# Reading a minibinder's interface with a UpxY antiterminator

The target, a UpxY family transcription antiterminator from Bacteroidales: MKEIKKKNWYVFYTSPRAEKKVNEYLLSLGYESFLPLKSEFKIWRNRQRKLIKSPLFPSYIFVLATRNDIFDINRIYGICYCVTCAGVPAVISGNDIMSLKIMQEMDVEILRNNEFSSGDKIRIIDGPLCGYEGILIEIKGKKKFGVSISCVNLTAVVDLNTSKMEKCDISNNFREVIIFK

The starting binder, 71 residues long: PSEAMRRQAKFMYRVFKKYFPEHYRELGMKEEDFLDEEAFERHAKKAEEMPGYDEELQFFLKLRLNQLRNQ

Co-folded model of the target and the binder:
Amino acid sequence: MKEIKKKNWYVFYTSPRAEKKVNEYLLSLGYESFLPLKSEFKIWRNRQRKLIKSPLFPSYIFVLATRNDIFDINRIYGICYCVTCAGVPAVISGNDIMSLKIMQEMDVEILRNNEFSSGDKIRIIDGPLCGYEGILIEIKGKKKFGVSISCVNLTAVVDLNTSKMEKCDISNNFREVIIFK
Amino acid sequence: PSEAMRRQAKFMYRVFKKYFPEHYRELGMKEEDFLDEEAFERHAKKAEEMPGYDEELQFFLKLRLNQLRNQ
């Protein structure tokens, strides 16, 4: 009984450039879907810069659904498949989803997991992400905070140039935070 | 409160309104409540008894409460 109503965040791969239309259609069907976006400036008419919101994870969308919903969602035009990890549908924690929701409201970037070495697990101690826990990433000497979606080998990162962090509290079987300068 | 504290509260308030609009409306939370630990905690406790108290909402509310307690 309880398990047939359990909802999880699943990951779906979409046709290229179909992400926004799929997101709108899923919402119209009553699903809670999340398409993380990043703000970019593009040069448009008259050489003016225009703010465009593009998918943070190209061709991926997150849907809060039951295990049984996956079949119906896979039939939606523009959806190719549900992402799997070790042969089972990948599940993203609500904590990671909320982290992405907060991060997309900042200057967020996406990295492939082979473009960096994972650093210590950290907790941010000031700024809008204060209290957040994740991985420290160093690229070209700059410190960034990341949330990894390992099933698709991508990591969302934000710059921490003005934020402080501390190392993980190991005594609580816990991760990261490092104070950086 | 400092300017940094006000900016943090305003940011978290905006995030709350965007992602939990039903809870925002039902609780009647104001931006000022995001600066006041006692007021925020009262709202967070009310949210526990509301429909839609899911993992995301729990995480968000605990995060903000932690921020307030560590200021």

The site combines a helical face of the target, including Met98, Lys101, Ile102 and Glu105, with a loop and strand running from Asp126 to Tyr132. The binder meets it mainly through helices 1 and 5. All structures and outcomes here are a model's predictions, plausible but untested by experiment.

Each trial alters the running best and is compared with it. Changed residues always belong to the binder, and the partners they touch to the target.

## 1. Gln8Leu + Leu63Met

In helix 1, Gln8 hydrogen-bonds to the target's Gly127 backbone; in helix 5, Leu63 touches Gly131 and Tyr132. What happens with leucine and methionine there?

Predicted affinity rises, and both changes are carried forward. Leu8 lies against Gly127 and Pro128, while Met63 reaches Cys130. Nonpolar contact probably suits this loop, though neither change can be credited alone.

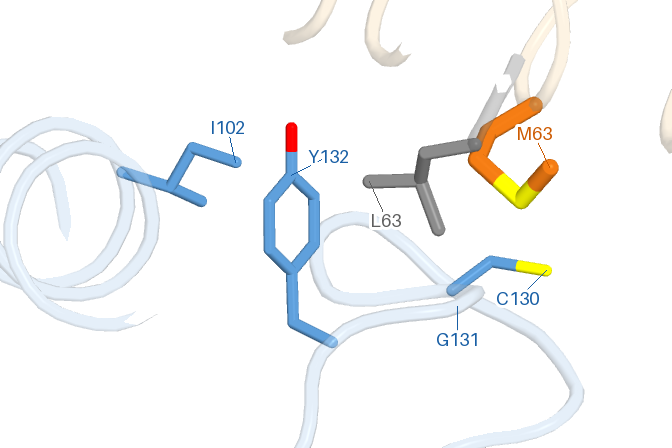
Leu63Met near Cys130, Gly131 and Tyr132, with the old side chain gray, the new one orange and target residues blue. Throughout, dashed lines are the polar contacts of just the one model drawn; the text follows the consensus of the predictions, so the two can differ.

## 2. Met12Arg + Phe60Tyr

Met12 in helix 1 now touches Pro128, and Phe60 in helix 5 touches Met98. Do these contacts welcome polar groups?

The pair is computed to be unfavorable. Arg12 trades Pro128 for a hydrogen bond to the Gly127 backbone, while the binder's Gln67 loses its own bond there. Tyr60 keeps Met98. The exchange may not repay the lost packing.

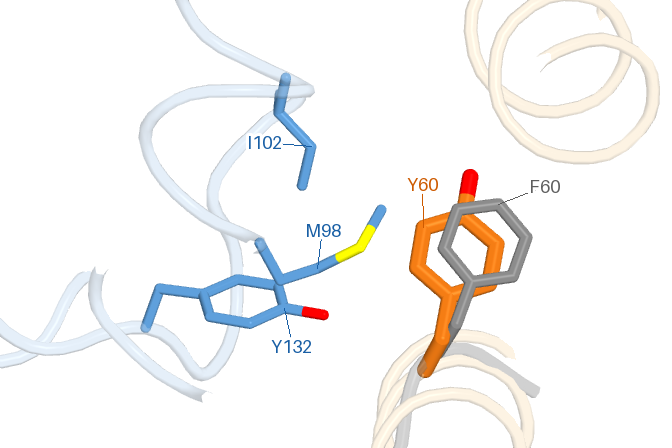
Phe60Tyr beside Met98, Ile102 and Tyr132.

## 3. Lys18Arg + Phe59Ile

Lys18 in helix 1 forms a salt bridge with Glu105, and Phe59 in helix 5 rests on Gly131 and Tyr132. How do arginine and isoleucine compare?

Predicted affinity falls sharply. Arg18 keeps the bridge, but Ile59 touches Gly94 and Tyr132, leaving Gly131. A flat ring may cover glycine's exposed backbone better than a branched chain can.

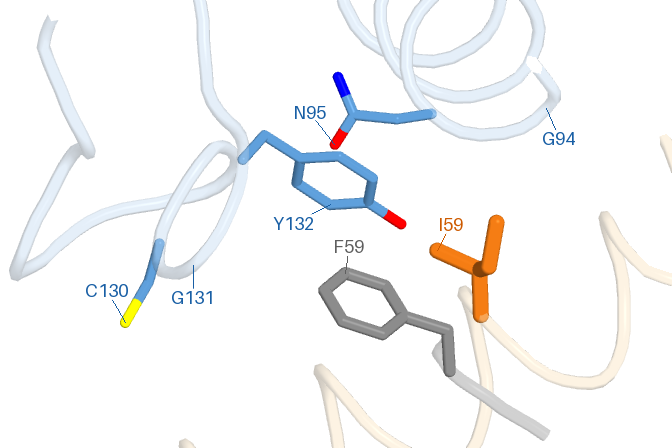
Phe59Ile among Gly94, Asn95, Gly131 and Tyr132.

## 4. Tyr19Phe + Gln67Lys

Tyr19 in helix 1 touches Lys101 and hydrogen-bonds to Gln104 and Glu105. Gln67 in helix 5 touches Cys130 and bonds to the Gly127 backbone. What follows from replacing both?

Predicted affinity falls. Phe19 touches the same residues without a hydroxyl to bond with, and Lys67 only grazes Asp126. The missing hydrogen bonds are a likely cost.

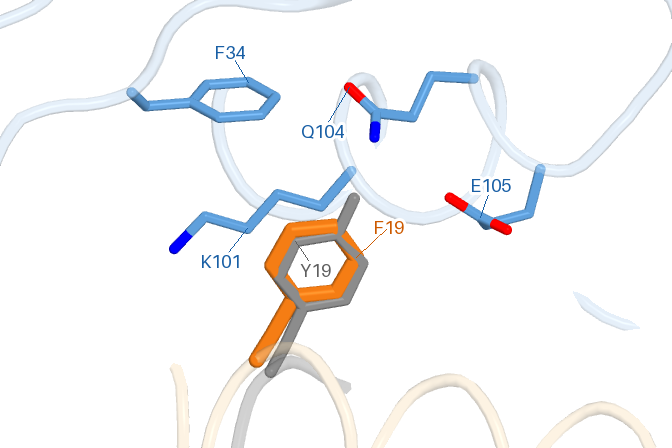
Tyr19Phe beside Lys101, Gln104 and Glu105.

## 5. Glu56Ser + Phe59Tyr

Glu56 in helix 5 pairs with Lys101 but sits near the like-charged Glu32; Phe59 covers Gly131 and Tyr132. What does a hydroxyl at each position do?

The result is computed to be strongly unfavorable. Ser56 makes no lasting contact, while Tyr59 hydrogen-bonds to Asn95 and the Gly131 backbone. These bonds apparently cannot replace the salt bridge and the ring's former seat.

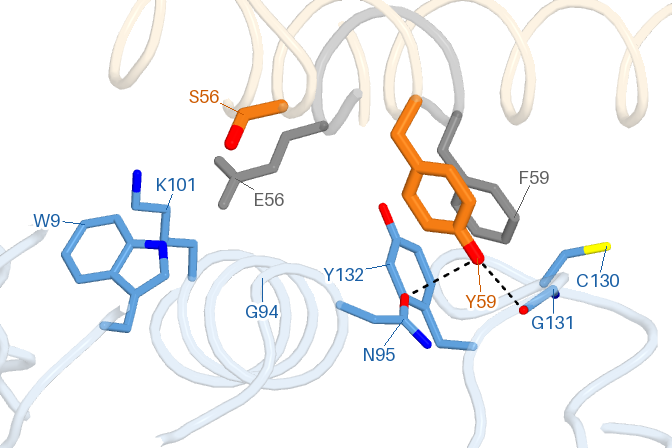
Phe59Tyr + Glu56Ser near Asn95, Lys101, Gly131 and Tyr132.

## 6. Phe20Met + Phe59Leu

Phe20, in a binder loop, touches Met98, and Phe59 lies over Gly131 and Tyr132. Can nonaromatic hydrophobic chains stand in?

Predicted affinity drops steeply. Met20 retains Met98, but Leu59 touches Asn95 and Tyr132 and gives up Gly131. As with isoleucine, hydrophobicity alone seems insufficient at 59.

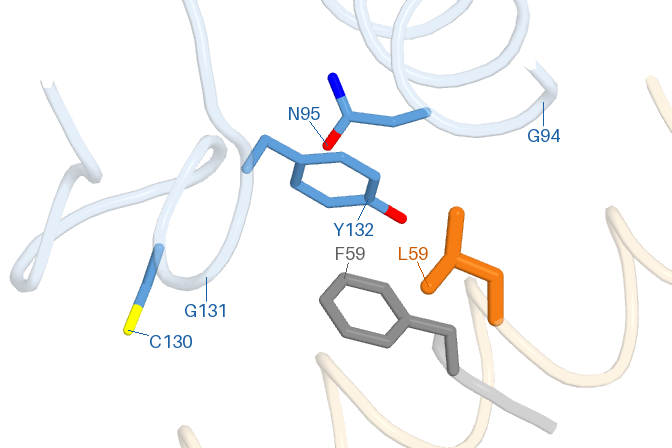
Phe59Leu near Asn95, Gly131 and Tyr132.

## 7. Glu56Gln + Phe60Lys

Glu56 bridges to Lys101, and Phe60 leans on Met98. What if helix 5 loses an acid and gains a base?

The combination is computed to be very unfavorable, and the model cannot place the binder reliably. Putting a charge against nonpolar Met98 while removing a salt bridge is a plausible cause.

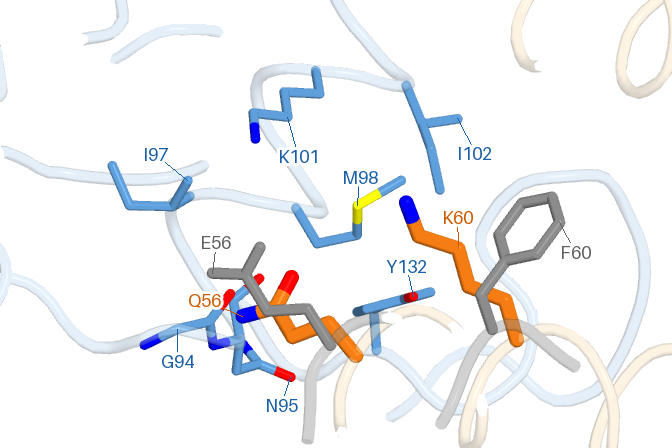
Phe60Lys + Glu56Gln, laid onto the earlier design's pose, near Met98, Lys101 and Ile102.

## 8. Glu3Lys + Met12Leu

In helix 1, Glu3 has no lasting target contact, while Met12 touches Pro128. What do a charge reversal and a more compact chain bring?

The pair is computed to be favorable, and both changes join the running best. Lys3 also stays clear of the target, and Leu12 only brushes Pro128. The contacts do not explain the gain.

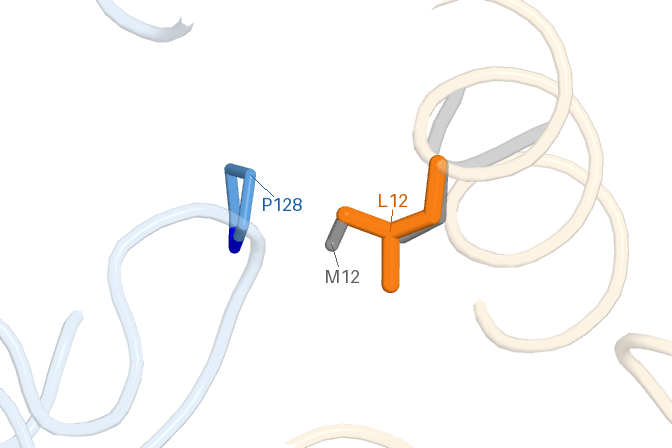
Met12Leu beside Pro128.

## 9. Leu12Phe + Val15Ile

Leu12 brushes Pro128, and Val15, also in helix 1, lightly touches Met98, Ile102 and Glu105. How do larger side chains fare?

Predicted affinity falls a long way, even though Phe12 settles against Pro128 and Ile15 against Glu105. Crowding is possible, but the contacts reveal no clear cause.

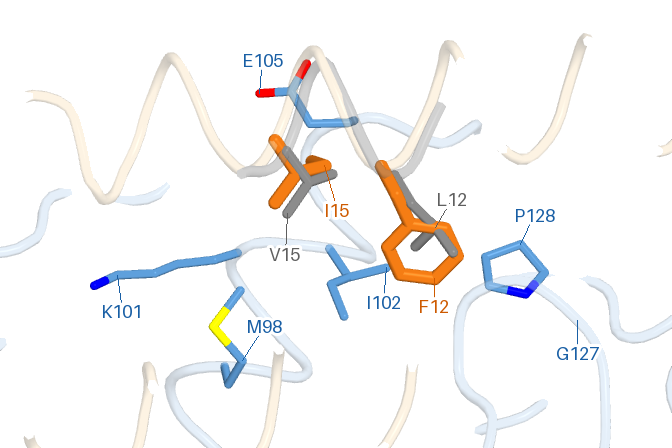
Val15Ile + Leu12Phe near Met98, Ile102, Glu105 and Pro128.

## 10. Leu8Lys + Met63Gln

Leu8 touches Gly127 and Pro128, and Met63 touches Cys130 and Gly131. How does this stretch of target respond to polar partners?

Predicted affinity plunges, leaving the binding arrangement uncertain. Burying polar groups against this largely nonpolar surface probably costs too much.

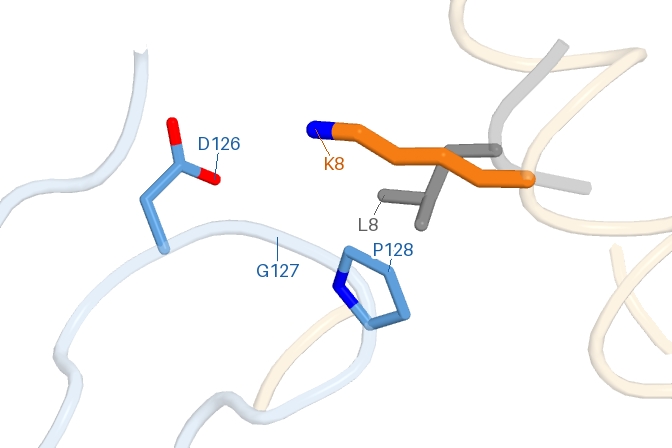
Leu8Lys near Asp126, Gly127 and Pro128.

## 11. Phe11Trp + Phe59Leu

Phe11 in helix 1 nestles among Ile102, Glu105, Met106 and Pro128; Phe59 rests on Gly131 and Tyr132. What if one grows and the other shrinks?

The outcome is computed to be strongly unfavorable, with no dependable placement. Tryptophan may be too bulky, but Phe59Leu also accompanied a large loss in trial 6 and could suffice.

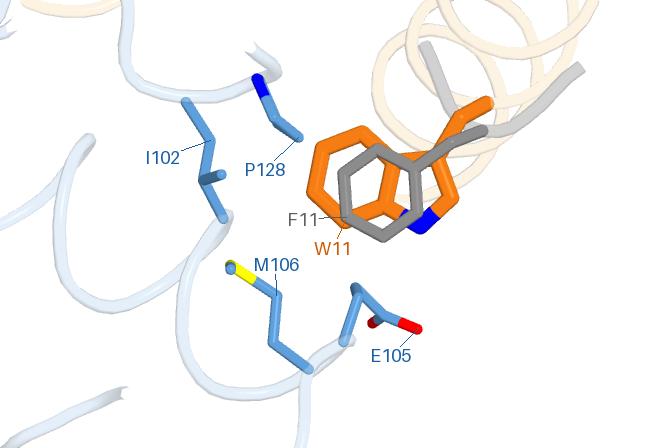
Phe11Trp among Ile102, Glu105, Met106 and Pro128.

## 12. Glu56Tyr + Phe59Ser

In the running best, Glu56 now touches Gly94, while Phe59 still covers Gly131 and Tyr132. Can the aromatic ring move one helical turn?

Predicted affinity falls heavily, and the model finds no convincing arrangement. Serine probably leaves bare a patch that Tyr56 cannot cover.

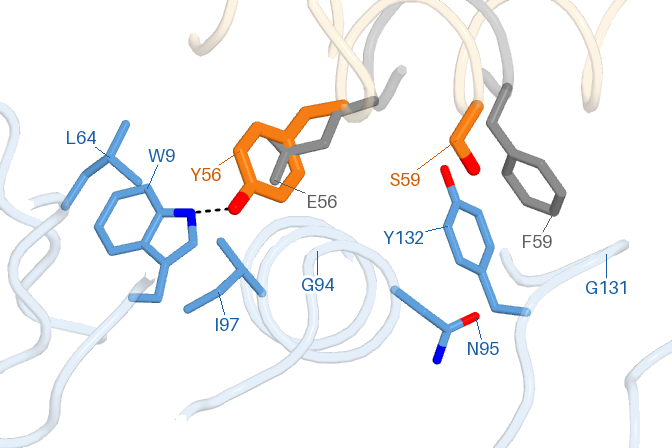
Glu56Tyr + Phe59Ser near Gly94, Asn95, Gly131 and Tyr132.

## 13. Tyr19His + Glu56Ser

Tyr19 bonds to Gln104 and Glu105, and Glu56 touches Gly94. How do smaller polar residues perform?

They are computed to be unfavorable. His19 keeps those bonds, and Ser56 bonds to Lys101. Elsewhere, the binder's Arg14 loses its salt bridge to Glu105 and Phe59 leaves Gly131, which may outweigh the local fit.

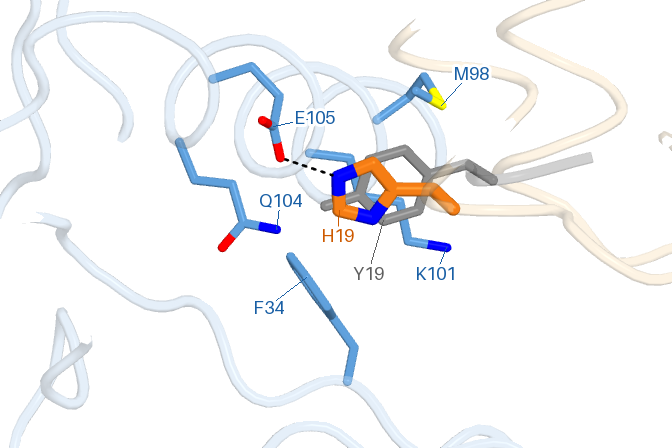
Tyr19His beside Lys101, Gln104 and Glu105.

## 14. Phe11Asn + Leu12Ile

Phe11 spans Ile102, Glu105, Met106 and Pro128, and Leu12 skims Pro128. What happens with a small amide next to isoleucine?

Predicted affinity falls sharply. The binder shifts, and both new residues touch only Met106. Phenylalanine probably anchors helix 1 by filling a space that asparagine cannot.

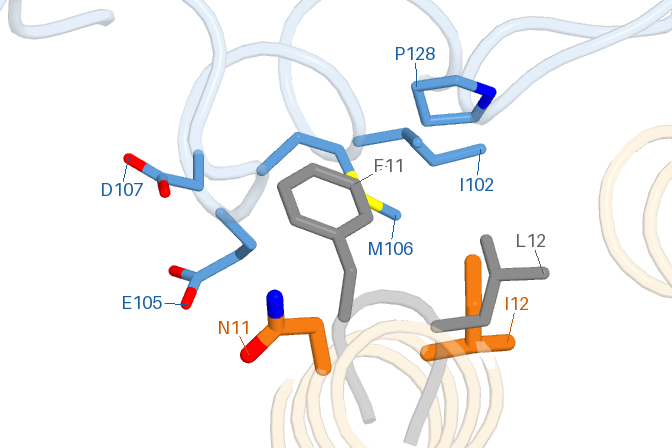
Phe11Asn + Leu12Ile near Ile102, Met106 and Pro128.

## 15. Leu8Lys + Tyr19His

Leu8 lies against Gly127 and Pro128, while Tyr19 bonds to Gln104 and Glu105. What comes of combining these earlier changes?

The computed effect is very unfavorable. Lys8 keeps leucine's partners, but His19 bonds only to Gln104. The loss exceeds that of trial 13, which also had His19, hinting that charge suits position 8 poorly.

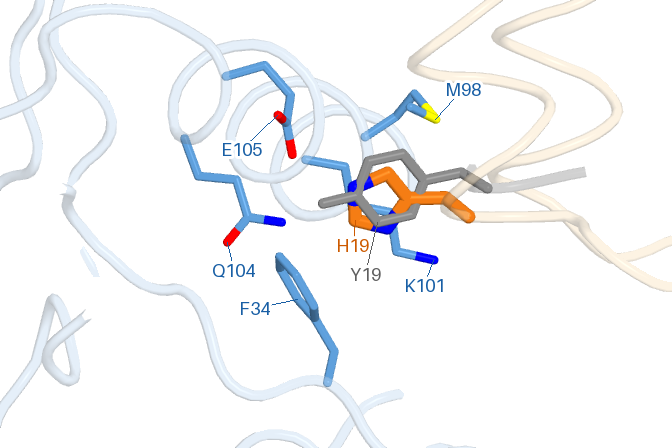
Tyr19His near Lys101, Gln104 and Glu105.

## 16. Glu56Trp + Gln67Asn

Glu56 touches Gly94, and Gln67 reaches Cys130 and the Gly127 backbone. What do a bulky ring and a shorter amide offer?

Predicted affinity drops substantially. The binder moves, and neither new residue holds a target contact. Asparagine may fall short of the loop, or tryptophan may displace helix 5.

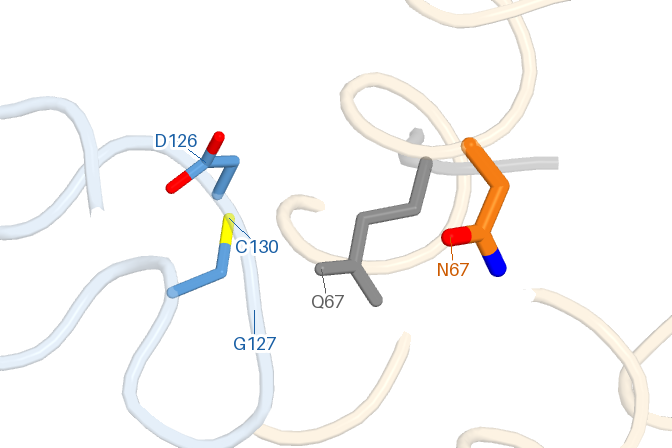
Gln67Asn near Asp126, Gly127 and Cys130.

## 17. Leu8Asn + Tyr19Arg

Leu8 meets Gly127 and Pro128; Tyr19 meets Lys101, Gln104 and Glu105. Do an amide and a positive charge suit these surroundings?

They are computed to be strongly unfavorable, and the binder's position becomes uncertain. Asparagine offers little nonpolar surface, and arginine may be repelled by Lys101 despite the nearby Glu105.

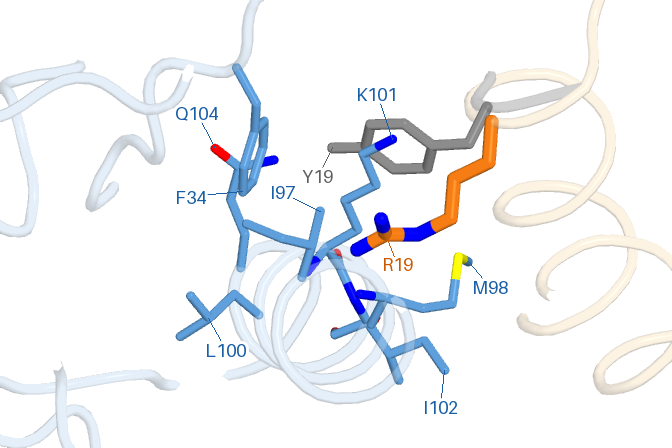
Leu8Asn's partner change, Tyr19Arg, laid onto the earlier design's pose near Met98, Lys101 and Gln104.

## 18. Leu12Ala + Phe60Leu

Leu12 grazes Pro128, and Phe60 rests against Met98. What does trimming both do?

Predicted affinity falls steeply. Ala12 loses touch with the target, and Leu60 only skims Met98, Ile102 and Tyr132. Looser hydrophobic packing is the likely reason.

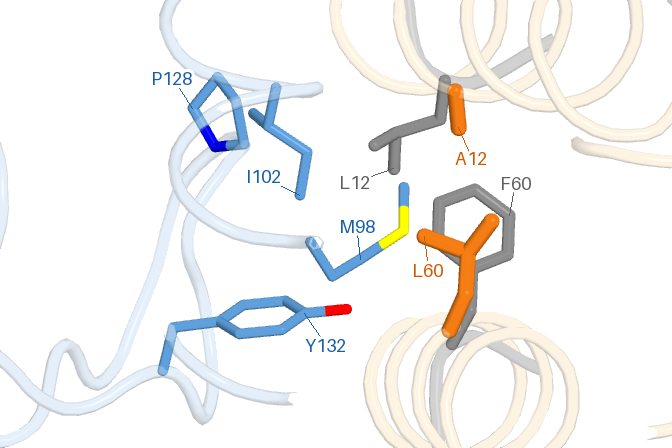
Phe60Leu + Leu12Ala near Met98, Ile102, Pro128 and Tyr132.

## What this target wants from a binder

The best design comes from trial 8 and carries Glu3Lys + Gln8Leu + Met12Leu + Leu63Met. Its modelled interface is confident, and its predicted affinity is far above that of the start.

Its sequence: PSKAMRRLAKFLYRVFKKYFPEHYRELGMKEEDFLDEEAFERHAKKAEEMPGYDEELQFFLKMRLNQLRNQ

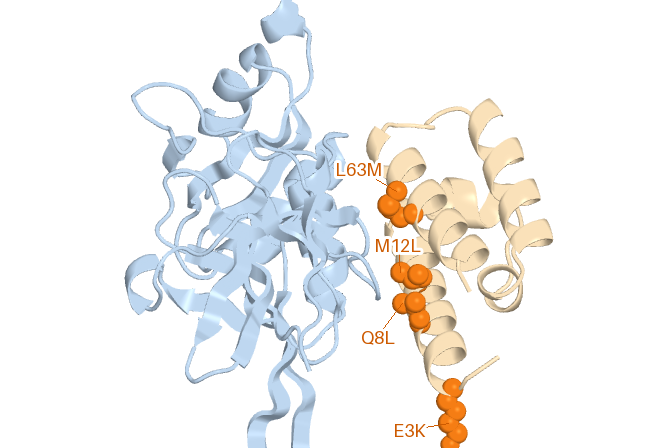
The final complex, with the target pale blue, the binder pale orange and side chains that differ from the start as orange spheres.

Because changes came in pairs, each position's preference is an inference. The predictions favor an aromatic core on the binder: Phe11 between the target's Ile102, Met106 and Pro128, Phe59 over Gly131 and Tyr132, and Phe20 and Phe60 against Met98. Along the target's loop they favor medium-sized nonpolar chains, namely Leu8, Leu12 and Met63.

Around that core, they favor the binder's Arg14 and Lys18 pairing with the target's Glu105, Tyr19 bonding to Gln104 and Glu105, and Gln67 reaching the Gly127 backbone. Glu56 is best retained, although its contacts vary.

The predictions argue against polar or charged groups at the nonpolar contacts, against replacing the core phenylalanines, and against extra bulk at binder positions 12, 15 and 56.